Designing an antibody Fv against a Schaalia PTS sugar transporter subunit IIBC

The target is PTS sugar transporter subunit IIBC from Schaalia, possibly one domain of it: MEKEIAQALVDGLGGASNIAEIESCMVRIRVEVHNPLKVNDDALRVGPVIALVRVDEVIQIVAGEASEELAAHMLQLCKAQEENLSSVTAPRHAS

The starting Fv, numbered sequentially along each chain (H: heavy, L: light, target residues unprefixed): VH: QVQLKESGPGILQPSQTLSLTCSFSGFSISASGFGASWIRQPSGKGLEWLAHITWKDDETYNPSLKSRLKISKDTSNNQVFLKITSVDTADTATYYCVQYPSYYWGQGTSVTVSS VL: DIVLTQSPGSLAVSLGQRATISCRASESVDEYDLDILHWYQQKPGQPPKLLIYRATKRASGIPDRFSGSGSRTDFTLTINPVEADDVATYYCQQHVGLIYTFGAGTKLEIK

A model of the two together, with the target as the first chain:
């Protein structure tokens, strides 16, 4: 269930290749993205998410007490996808 | 690829309305997170911000100029506009549009207000 | 309005030396725990180019001899080592609440 929500969040952020950094801070998941214009706000309004804040390339997802666990799952999904796309280098945009 | 191009009248007379257009290519300006600013620079002087518009049509203005400014956009033509009413020679500058949040700048368009 | 005060107004530096430019804000430029302070380089006849975003992060393609530091109200752009291609005017900029202000600029010259 939380893994499914984490996948929806990664997809709504434009996929793992669009995510530069993820961290949690109490009730928020802070995500720096490469291209903020690929982020779909409506797709991020899932599960425990109650608010979104955008400042420049940084997306803050307010998910309350779920934030730390969701951020951890999102990181796992990004690592797994990075390994599938490349044996050597950082994530890139797939066609 | 993303490109920004400003266009304007070049020369106008005091009391007229300055109309500026910024044309975007390579993406839709309706994209979530999009914004655009107008910024001007008189020759040999610093940068002065004028106005900002977001994809949600939120508008912010330089407070000292707000009564003369109107920013707007046309998503079907992928353009952002700025109008400055009652121009004077102090409005002579290069006018830039700037894409938020990536901070790509256009090449600028020169505007001269001559008496 | 948040006033940005840059110092010095102009700076002459020998090739290979360090240049340091200060930007001080009249109020904190913090928004949601992010410092909304950027640095631009402008060469004559060109539009400004983003160097540093959110106080410390280098924009794409910017060499690591450009660095930004500081937080809240006090910010510094450092160029080390200075090269001939760095002759330009440098501006700081903030946009808390999507209300933008710029510093007055710092002109860097080679002596």
């Amino acid at each position: 269930m939380e893994k499914e929500i984490a996948q929806a969040l990664v997809d709504g952020l434009g996929g793992a290749s669009n995510i530069a950094e993820i961290e949690s801070c109490m009730v928020r998941i802070r995500v720096e993205v490469h291209n903020p214009l690929k982020v779909n706000d409506d797709a991020l309004r899932v599960g425990p998410v109650i608010a979104l804040v955008r400042v420049d390339e940084v997306i803050q997802i307010v998910a309350g007490e779920a934030s730390e666990e969701l951020a951890a799952h999102m990181l796992q999904l990004c690592k797994a996808q990075e390994e599938n796309l490349s044996s050597v280098t950082a994530p890139r945009h797939a066609s | 690829q993303v490109q920004l191009k400003e266009s304007g009248p070049g020369i106008l007379q005091p009391s007229q309305t300055l109309s500026l257009t910024c044309s975007f290519s390579g993406f839709s300006i309706s994209a979530s997170g999009f914004g655009a600013s107008w910024i001007r620079q008189p020759s040999g002087k610093g940068l002065e911000w004028l106005a900002h518009i977001t994809w949600k049509d939120d508008e912010t203005y330089n407070p000292s100029l707000k009564s003369r400014l109107k920013i707007s956009k046309d998503t079907s033509n992928n353009q952002v506009f700025l109008k400055i009413t009652s121009v004077d020679t102090a409005d002579t500058a290069t006018y830039y549009c700037v894409q938020y949040p990536s901070y790509y700048w256009g090449q600028g368009t020169s505007v001269t207000v001559s008496s | 309005d948040i006033v940005l005060t840059q110092s010095p107004g102009s700076l002459a530096v020998s090739l290979g030396q360090r240049a340091t430019i200060s930007c001080r804000a009249s109020e904190s430029v913090d928004e949601y725990d992010l410092d909304i302070l950027h640095w631009y380089q402008q060469k004559p006849g060109q539009p400004p180019k983003l160097l540093i975003y959110r106080a410390t992060k280098r924009a794409s393609g910017i060499p690591d001899r450009f660095s930004g530091s500081g937080s809240r109200t006090d910010f510094t752009l450092t160029i080390n080592p200075v090269e001939a291609d760095d002759v330009a005017t440098y501006y700081c900029q903030q946009h808390v609440g999507l209300i933008y202000t710029f510093g007055a600029g710092t002109k860097l010259e080679i002596k």

Every structure and outcome here comes from computed predictions of the interface, not from measurement.

1. Does changing L:aspartate 33 to glutamine and L:arginine 54 to lysine give the target a stronger partner? The aspartate forms a salt bridge with Arg30; the arginine bridges Glu32 and Glu57 and lies against Val58. No, the predicted partner is much weaker. L:Gln33 only hydrogen-bonds to Arg30, while L:Lys54 pairs with Asp56 and Glu57, leaving Glu32 and Val58. Elsewhere, H:Trp55 loses its packing on target Arg54, and L:His38 its bond to Asp56. Either disturbed charge pairing could be responsible.

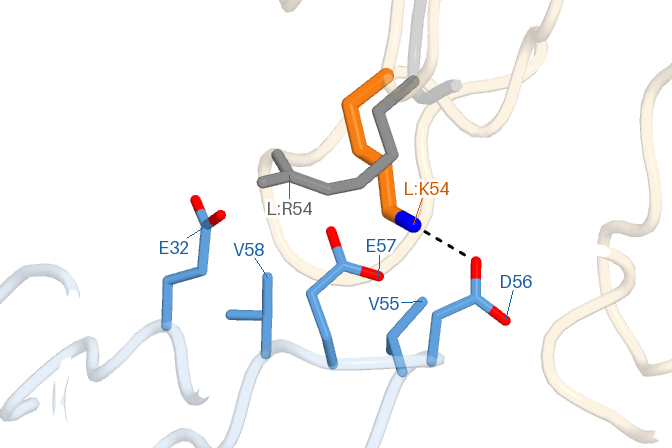
L:arginine 54 to lysine near Glu32, Asp56 and Glu57, with the old side chain gray, the new one orange and target residues blue. In every panel, a dashed line is a polar contact in that particular model; some don't hold up in repeat predictions, and the text doesn't count them.

2. Does changing H:tyrosine 100 to phenylalanine and L:arginine 54 to glutamate help or hurt? The tyrosine hydrogen-bonds to Asp56's side chain and backbone, and the arginine holds Glu32 and Glu57. It hurts badly in the prediction. No reliable pose emerges, but losing the hydroxyl and placing an acid among acids are both plausible costs.

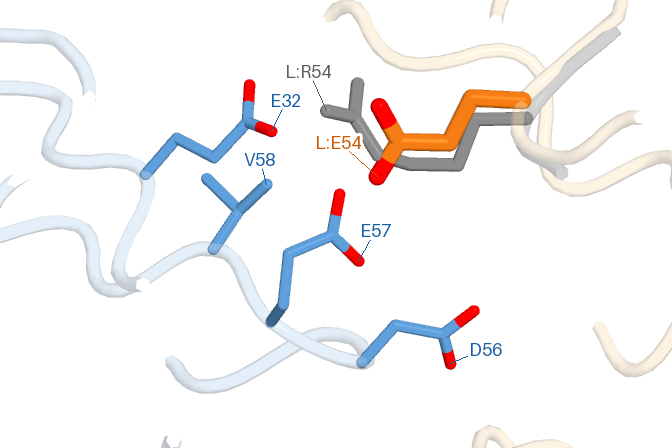
L:arginine 54 to glutamate, overlaid on the incumbent's pose beside Glu32 and Glu57.

3. Is it bad news to change L:aspartate 33 to glutamate and L:arginine 54 to histidine, given their salt bridges to Arg30 and the two target glutamates, respectively? Yes, predicted binding suffers greatly. The mutant cannot be placed with confidence. Glutamate keeps its charge, so suspicion falls on the short, mostly neutral histidine, though neither is tested alone.

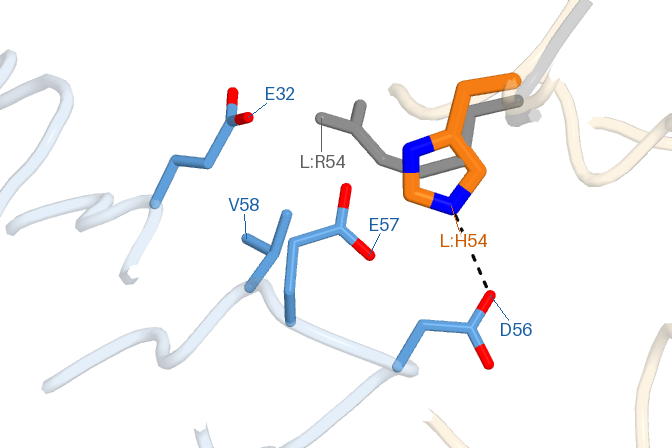
L:arginine 54 to histidine, with Glu32, Asp56, Glu57 and Val58.

4. How does changing H:serine 32 to threonine and H:tyrosine 103 to tryptophan affect recognition? The serine grazes Pro36, Leu37, Val39, Asp41 and target Arg54; the tyrosine packs against Asp56 and hydrogen-bonds to it. Modelled recognition suffers severely. The new contacts are uncertain, but tryptophan is bulkier and lacks the hydroxyl, so it may fit Asp56 poorly.

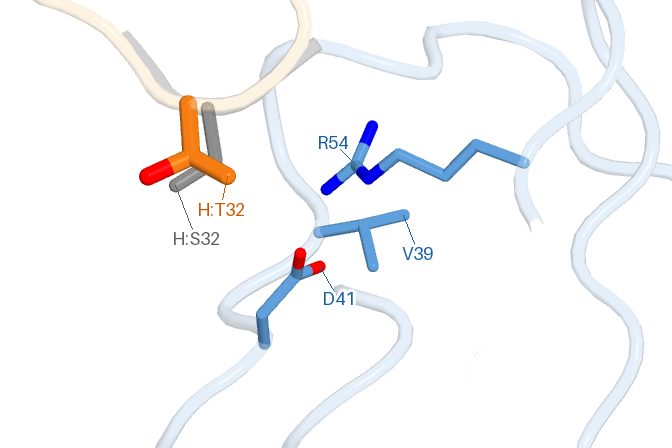
H:serine 32 to threonine, with target Val39, Asp41 and Arg54.

5. Would changing H:alanine 31 to glycine and L:leucine 34 to alanine make a stronger partner? The alanine rests on Leu37, and the leucine on Val55 and Val58. No, a far weaker one is predicted. There is no dependable structure, but both replacements remove nonpolar surface, probably leaving those hydrophobic residues less covered.

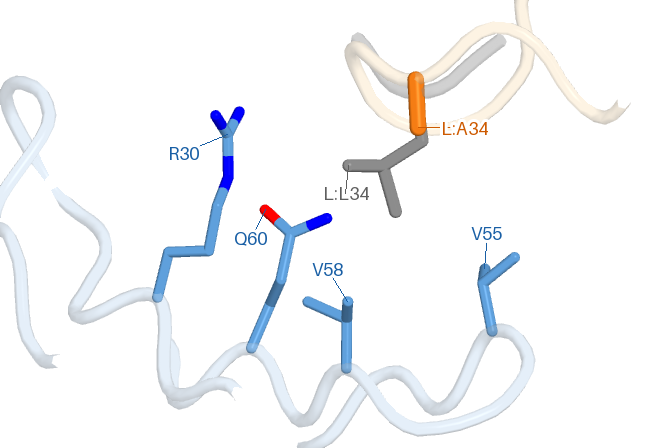
L:leucine 34 to alanine, overlaid on the incumbent's pose beside Val55 and Val58.

6. Do we help or hurt by changing L:tyrosine 32 to histidine and L:isoleucine 36 to methionine? The tyrosine lies against Val53 and bonds through its backbone to Gln60; the isoleucine touches Val55. We hurt predicted binding considerably. The pose is unresolved, though a more polar ring and a more flexible chain may both suit these valines less well.

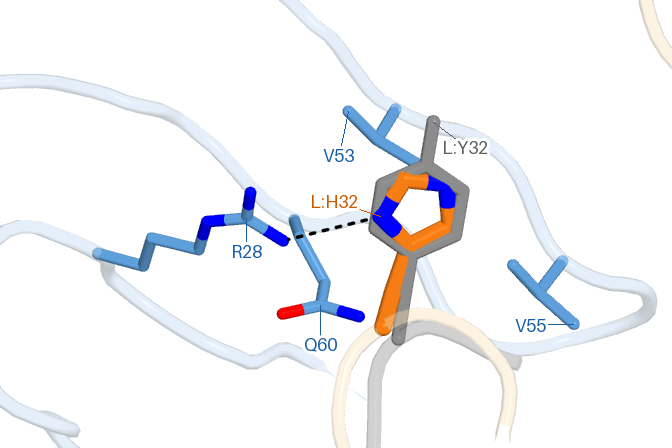
L:tyrosine 32 to histidine, with Arg28, Val53, Val55 and Gln60.

7. Is changing H:proline 101 to leucine and H:tyrosine 103 to threonine bad news? The proline sits against Pro36 and Asp56, and the tyrosine bonds to Asp56. Yes, computed binding falls steeply. Without a trustworthy pose, we can only infer that the loop misses proline's rigidity, or that threonine cannot reach Asp56.

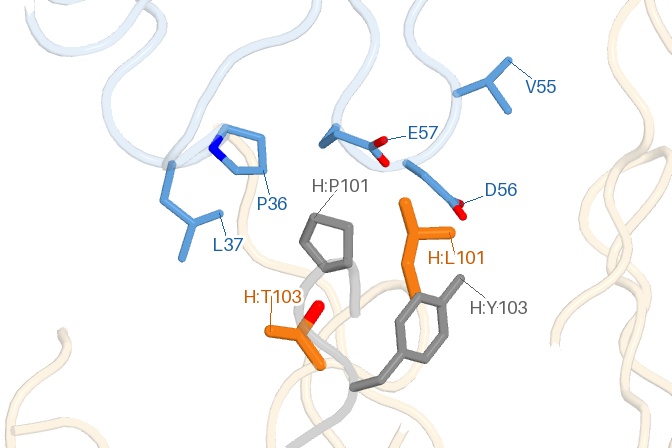
H:proline 101 to leucine and H:tyrosine 103 to threonine, overlaid on the incumbent's pose near Pro36 and Asp56.

8. What happens to recognition on changing H:glycine 33 to isoleucine and L:lysine 57 to asparagine? The glycine skims Leu37 and target Arg54; the lysine forms salt bridges with Glu21 and Glu32. Predicted recognition deteriorates sharply. The geometry is in doubt, but lost positive charge or crowding by isoleucine could explain it.

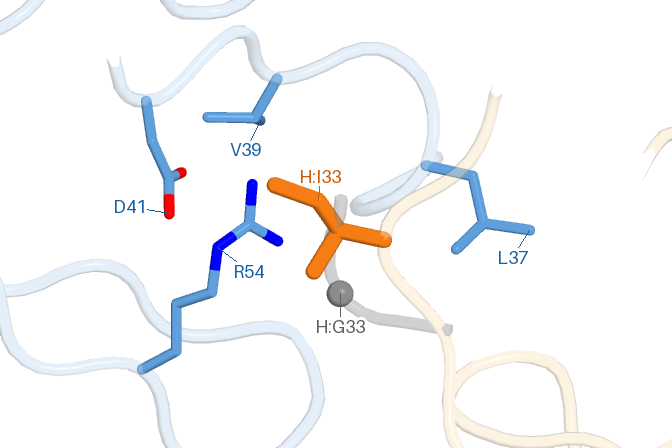
H:glycine 33 to isoleucine, overlaid on the incumbent's pose near target Leu37 and Arg54.

9. Does the target gain a stronger partner from changing H:serine 32 to tyrosine and H:tyrosine 103 to aspartate? The serine brushes the patch around Asp41, while the tyrosine holds Asp56. No, the expected partner is much weaker. No arrangement is convincing; the new aspartate may repel Asp56, and the new ring may lack room.

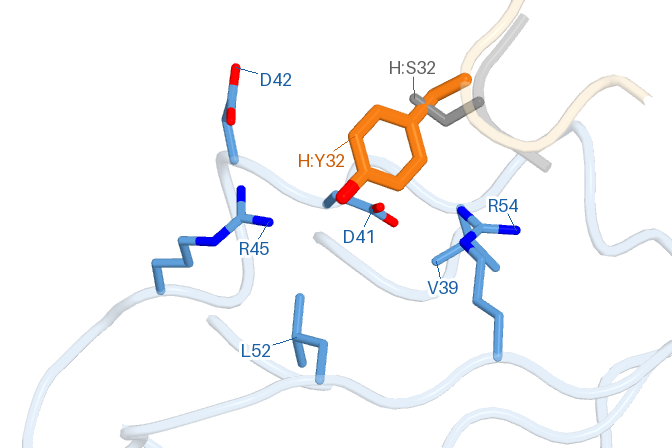
H:serine 32 to tyrosine, overlaid on the incumbent's pose near target Val39, Asp41 and Arg54.

10. Does it help or hurt to change H:serine 32 to arginine and H:phenylalanine 34 to leucine? Both lightly touch Leu37, and the serine also skirts Asp41. It hurts heavily in the model. The pose is unreliable, and such faint original contacts do not explain the loss.

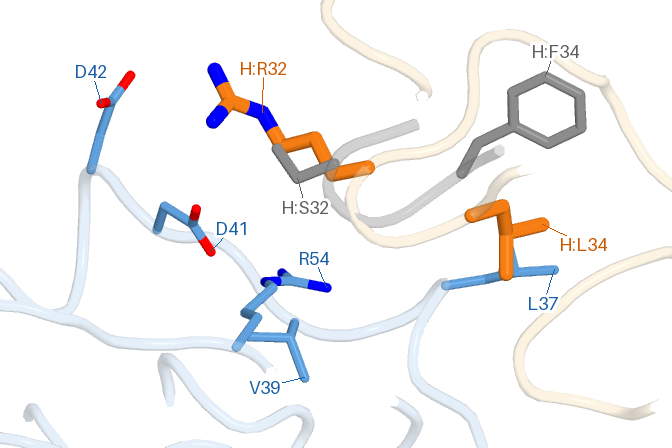
H:serine 32 to arginine and H:phenylalanine 34 to leucine, with Leu37, Val39 and Asp41.

11. Is it bad news to change H:serine 32 to aspartate and L:tyrosine 100 to tryptophan? The serine only brushes the Asp41 patch, and this tyrosine has no consistent target contact. No, good news: predicted binding rises, and this mutant becomes the incumbent. H:Asp32 packs against Asp41 and hydrogen-bonds to its backbone, despite their like charges. H:Tyr100 loses its bond to Asp56's side chain, and L:Lys57 its packing on Glu32. The new backbone bond may outweigh these costs, although L:Trp100, still without steady contact, could contribute indirectly.

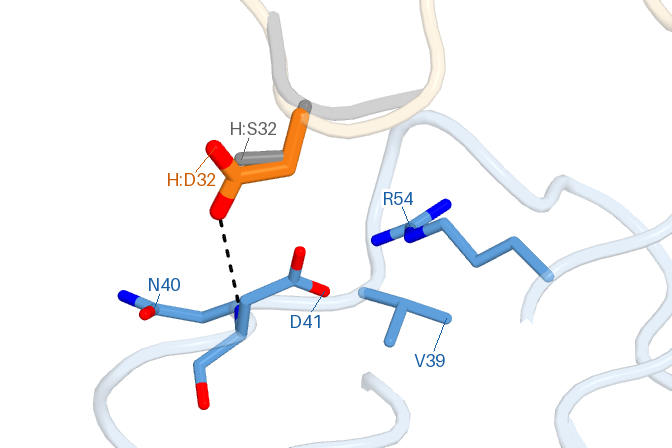
H:serine 32 to aspartate, with target Val39, Asn40, Asp41 and Arg54.

12. How is recognition affected by changing H:serine 102 to aspartate and H:tyrosine 104 to glutamine, when neither original residue steadily touches the target? Predicted recognition suffers greatly. The complex cannot be modelled confidently. Perhaps a charge is unwelcome near nonpolar Pro36 and Leu37, or the tyrosine supports the loop.

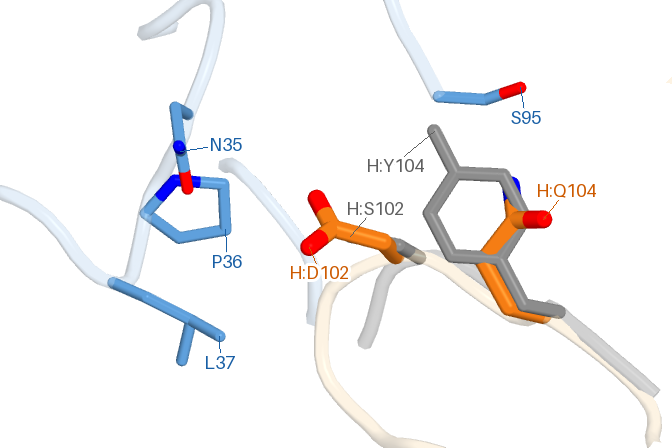
H:serine 102 to aspartate and H:tyrosine 104 to glutamine, overlaid on the incumbent's pose near Pro36 and Leu37.

13. Do we get a stronger partner by changing H:tyrosine 104 to leucine and L:arginine 54 to histidine? The tyrosine makes no lasting contact, whereas the arginine engages Glu32, Glu57 and Val58. No, a much weaker one, by prediction. L:His54 touches and hydrogen-bonds to Asp56, but both salt bridges are gone. That is the likely cost, though H:Leu104, also without lasting contact, might unsettle its loop.

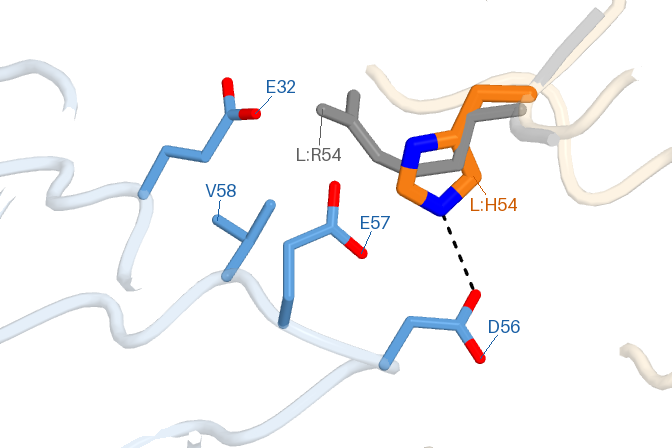
L:arginine 54 to histidine, beside Glu32, Asp56, Glu57 and Val58.

14. Does changing H:aspartate 58 to glutamate and H:serine 102 to leucine help or hurt? Neither original residue has a regular partner on the target. It helps predicted binding, and both replacements join the incumbent. H:Leu102 settles against Pro36 and Leu37, and H:Pro101 now reaches Leu37 too, while H:Glu58 remains unengaged. Added hydrophobic packing is the likeliest reason, consistent with the aspartate in mutant 12, though leucine is not tested alone.

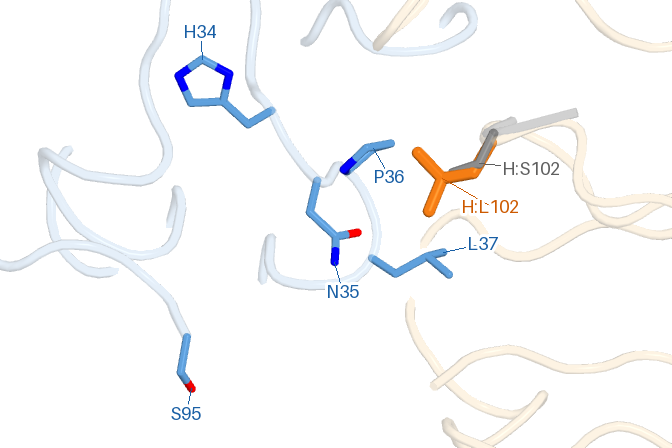
H:serine 102 to leucine, with Asn35, Pro36 and Leu37.

15. Is changing H:glycine 33 to leucine and L:tyrosine 53 to alanine bad news? The glycine grazes Leu37 and target Arg54, and the framework tyrosine rests on Glu57. Yes, expected binding drops a long way. H:Leu33 gains contacts with Val39, Asp41 and target Arg54, and H:Tyr100 regains its lost bond to Asp56. Yet neither L:Ala53 nor L:Arg54 packs against Glu57. That loss may dominate, or the heavy-chain loop may need its glycine.

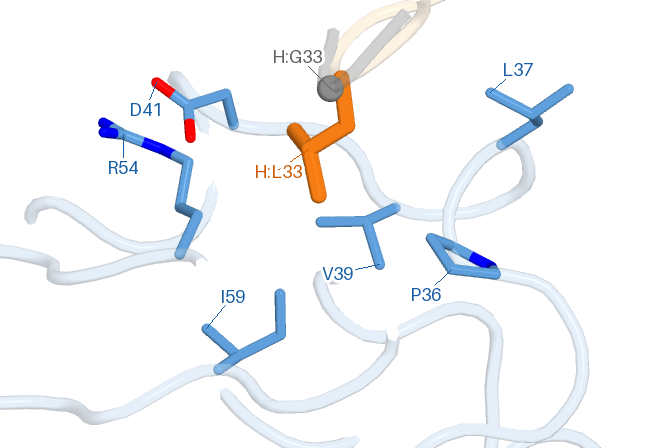
H:glycine 33 to leucine, with target Val39, Asp41 and Arg54.

16. What does changing H:phenylalanine 27 to isoleucine and L:isoleucine 36 to valine do for recognition? The originals lie against Leu37 and Val55, respectively. Predicted recognition improves, and this mutant becomes the incumbent. H:Ile27 still meets Leu37, while L:Val36 only skims Val55 and Asp56. L:Arg54 gains packing on Asp56, and H:Ala31 leaves Leu37. These exchanges do not clearly explain the gain.

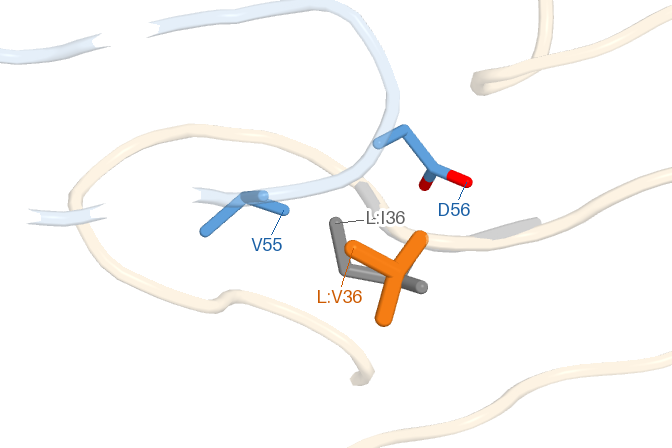
L:isoleucine 36 to valine, with Val55 and Asp56.

Mutant 16 is the best design, predicted to be far better than the start. It carries H:Ile27, H:Asp32, H:Glu58, H:Leu102, L:Val36 and L:Trp100: VH: QVQLKESGPGILQPSQTLSLTCSFSGISISADGFGASWIRQPSGKGLEWLAHITWKDEETYNPSLKSRLKISKDTSNNQVFLKITSVDTADTATYYCVQYPLYYWGQGTSVTVSS VL: DIVLTQSPGSLAVSLGQRATISCRASESVDEYDLDVLHWYQQKPGQPPKLLIYRATKRASGIPDRFSGSGSRTDFTLTINPVEADDVATYYCQQHVGLIWTFGAGTKLEIK

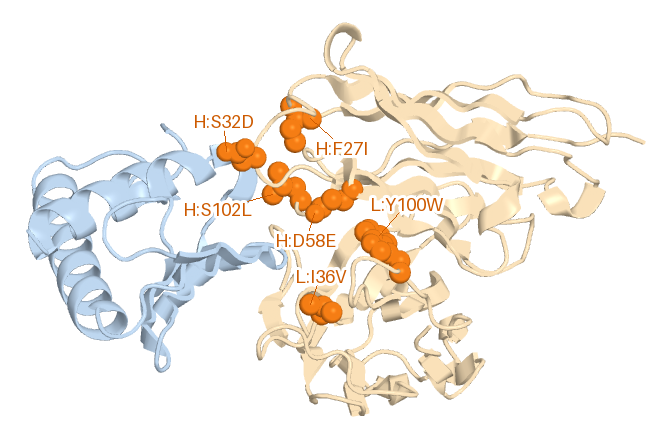
The final complex, target pale blue and binder pale orange, with side chains that differ from the start as orange spheres.

What, then, does this target want? Replacements always come in pairs here, so single-position lessons are inferences. The predictions favor hydrogen-bond donors around Asp56, supplied by H:Tyr100, H:Tyr103, L:His38 and L:His95, with H:Pro101 packed alongside. Near Glu32 and Glu57 they favor long, positive side chains, L:Arg54 and L:Lys57, and the ring of L:Tyr53.

They also favor nonpolar cover: H:Leu102 and H:Ile27 on the Pro36 and Leu37 patch, L:Tyr32 on Val53, and L:Leu34 on Val55 and Val58. At H:32, aspartate reaching Asp41's backbone accompanies a gain, whereas threonine, tyrosine and arginine appear only in losing pairs. The predictions discourage replacing L:Arg54, even with lysine, exchanging the tyrosines that hold Asp56, enlarging H:Gly33, and putting acids at L:54, H:102 or H:103.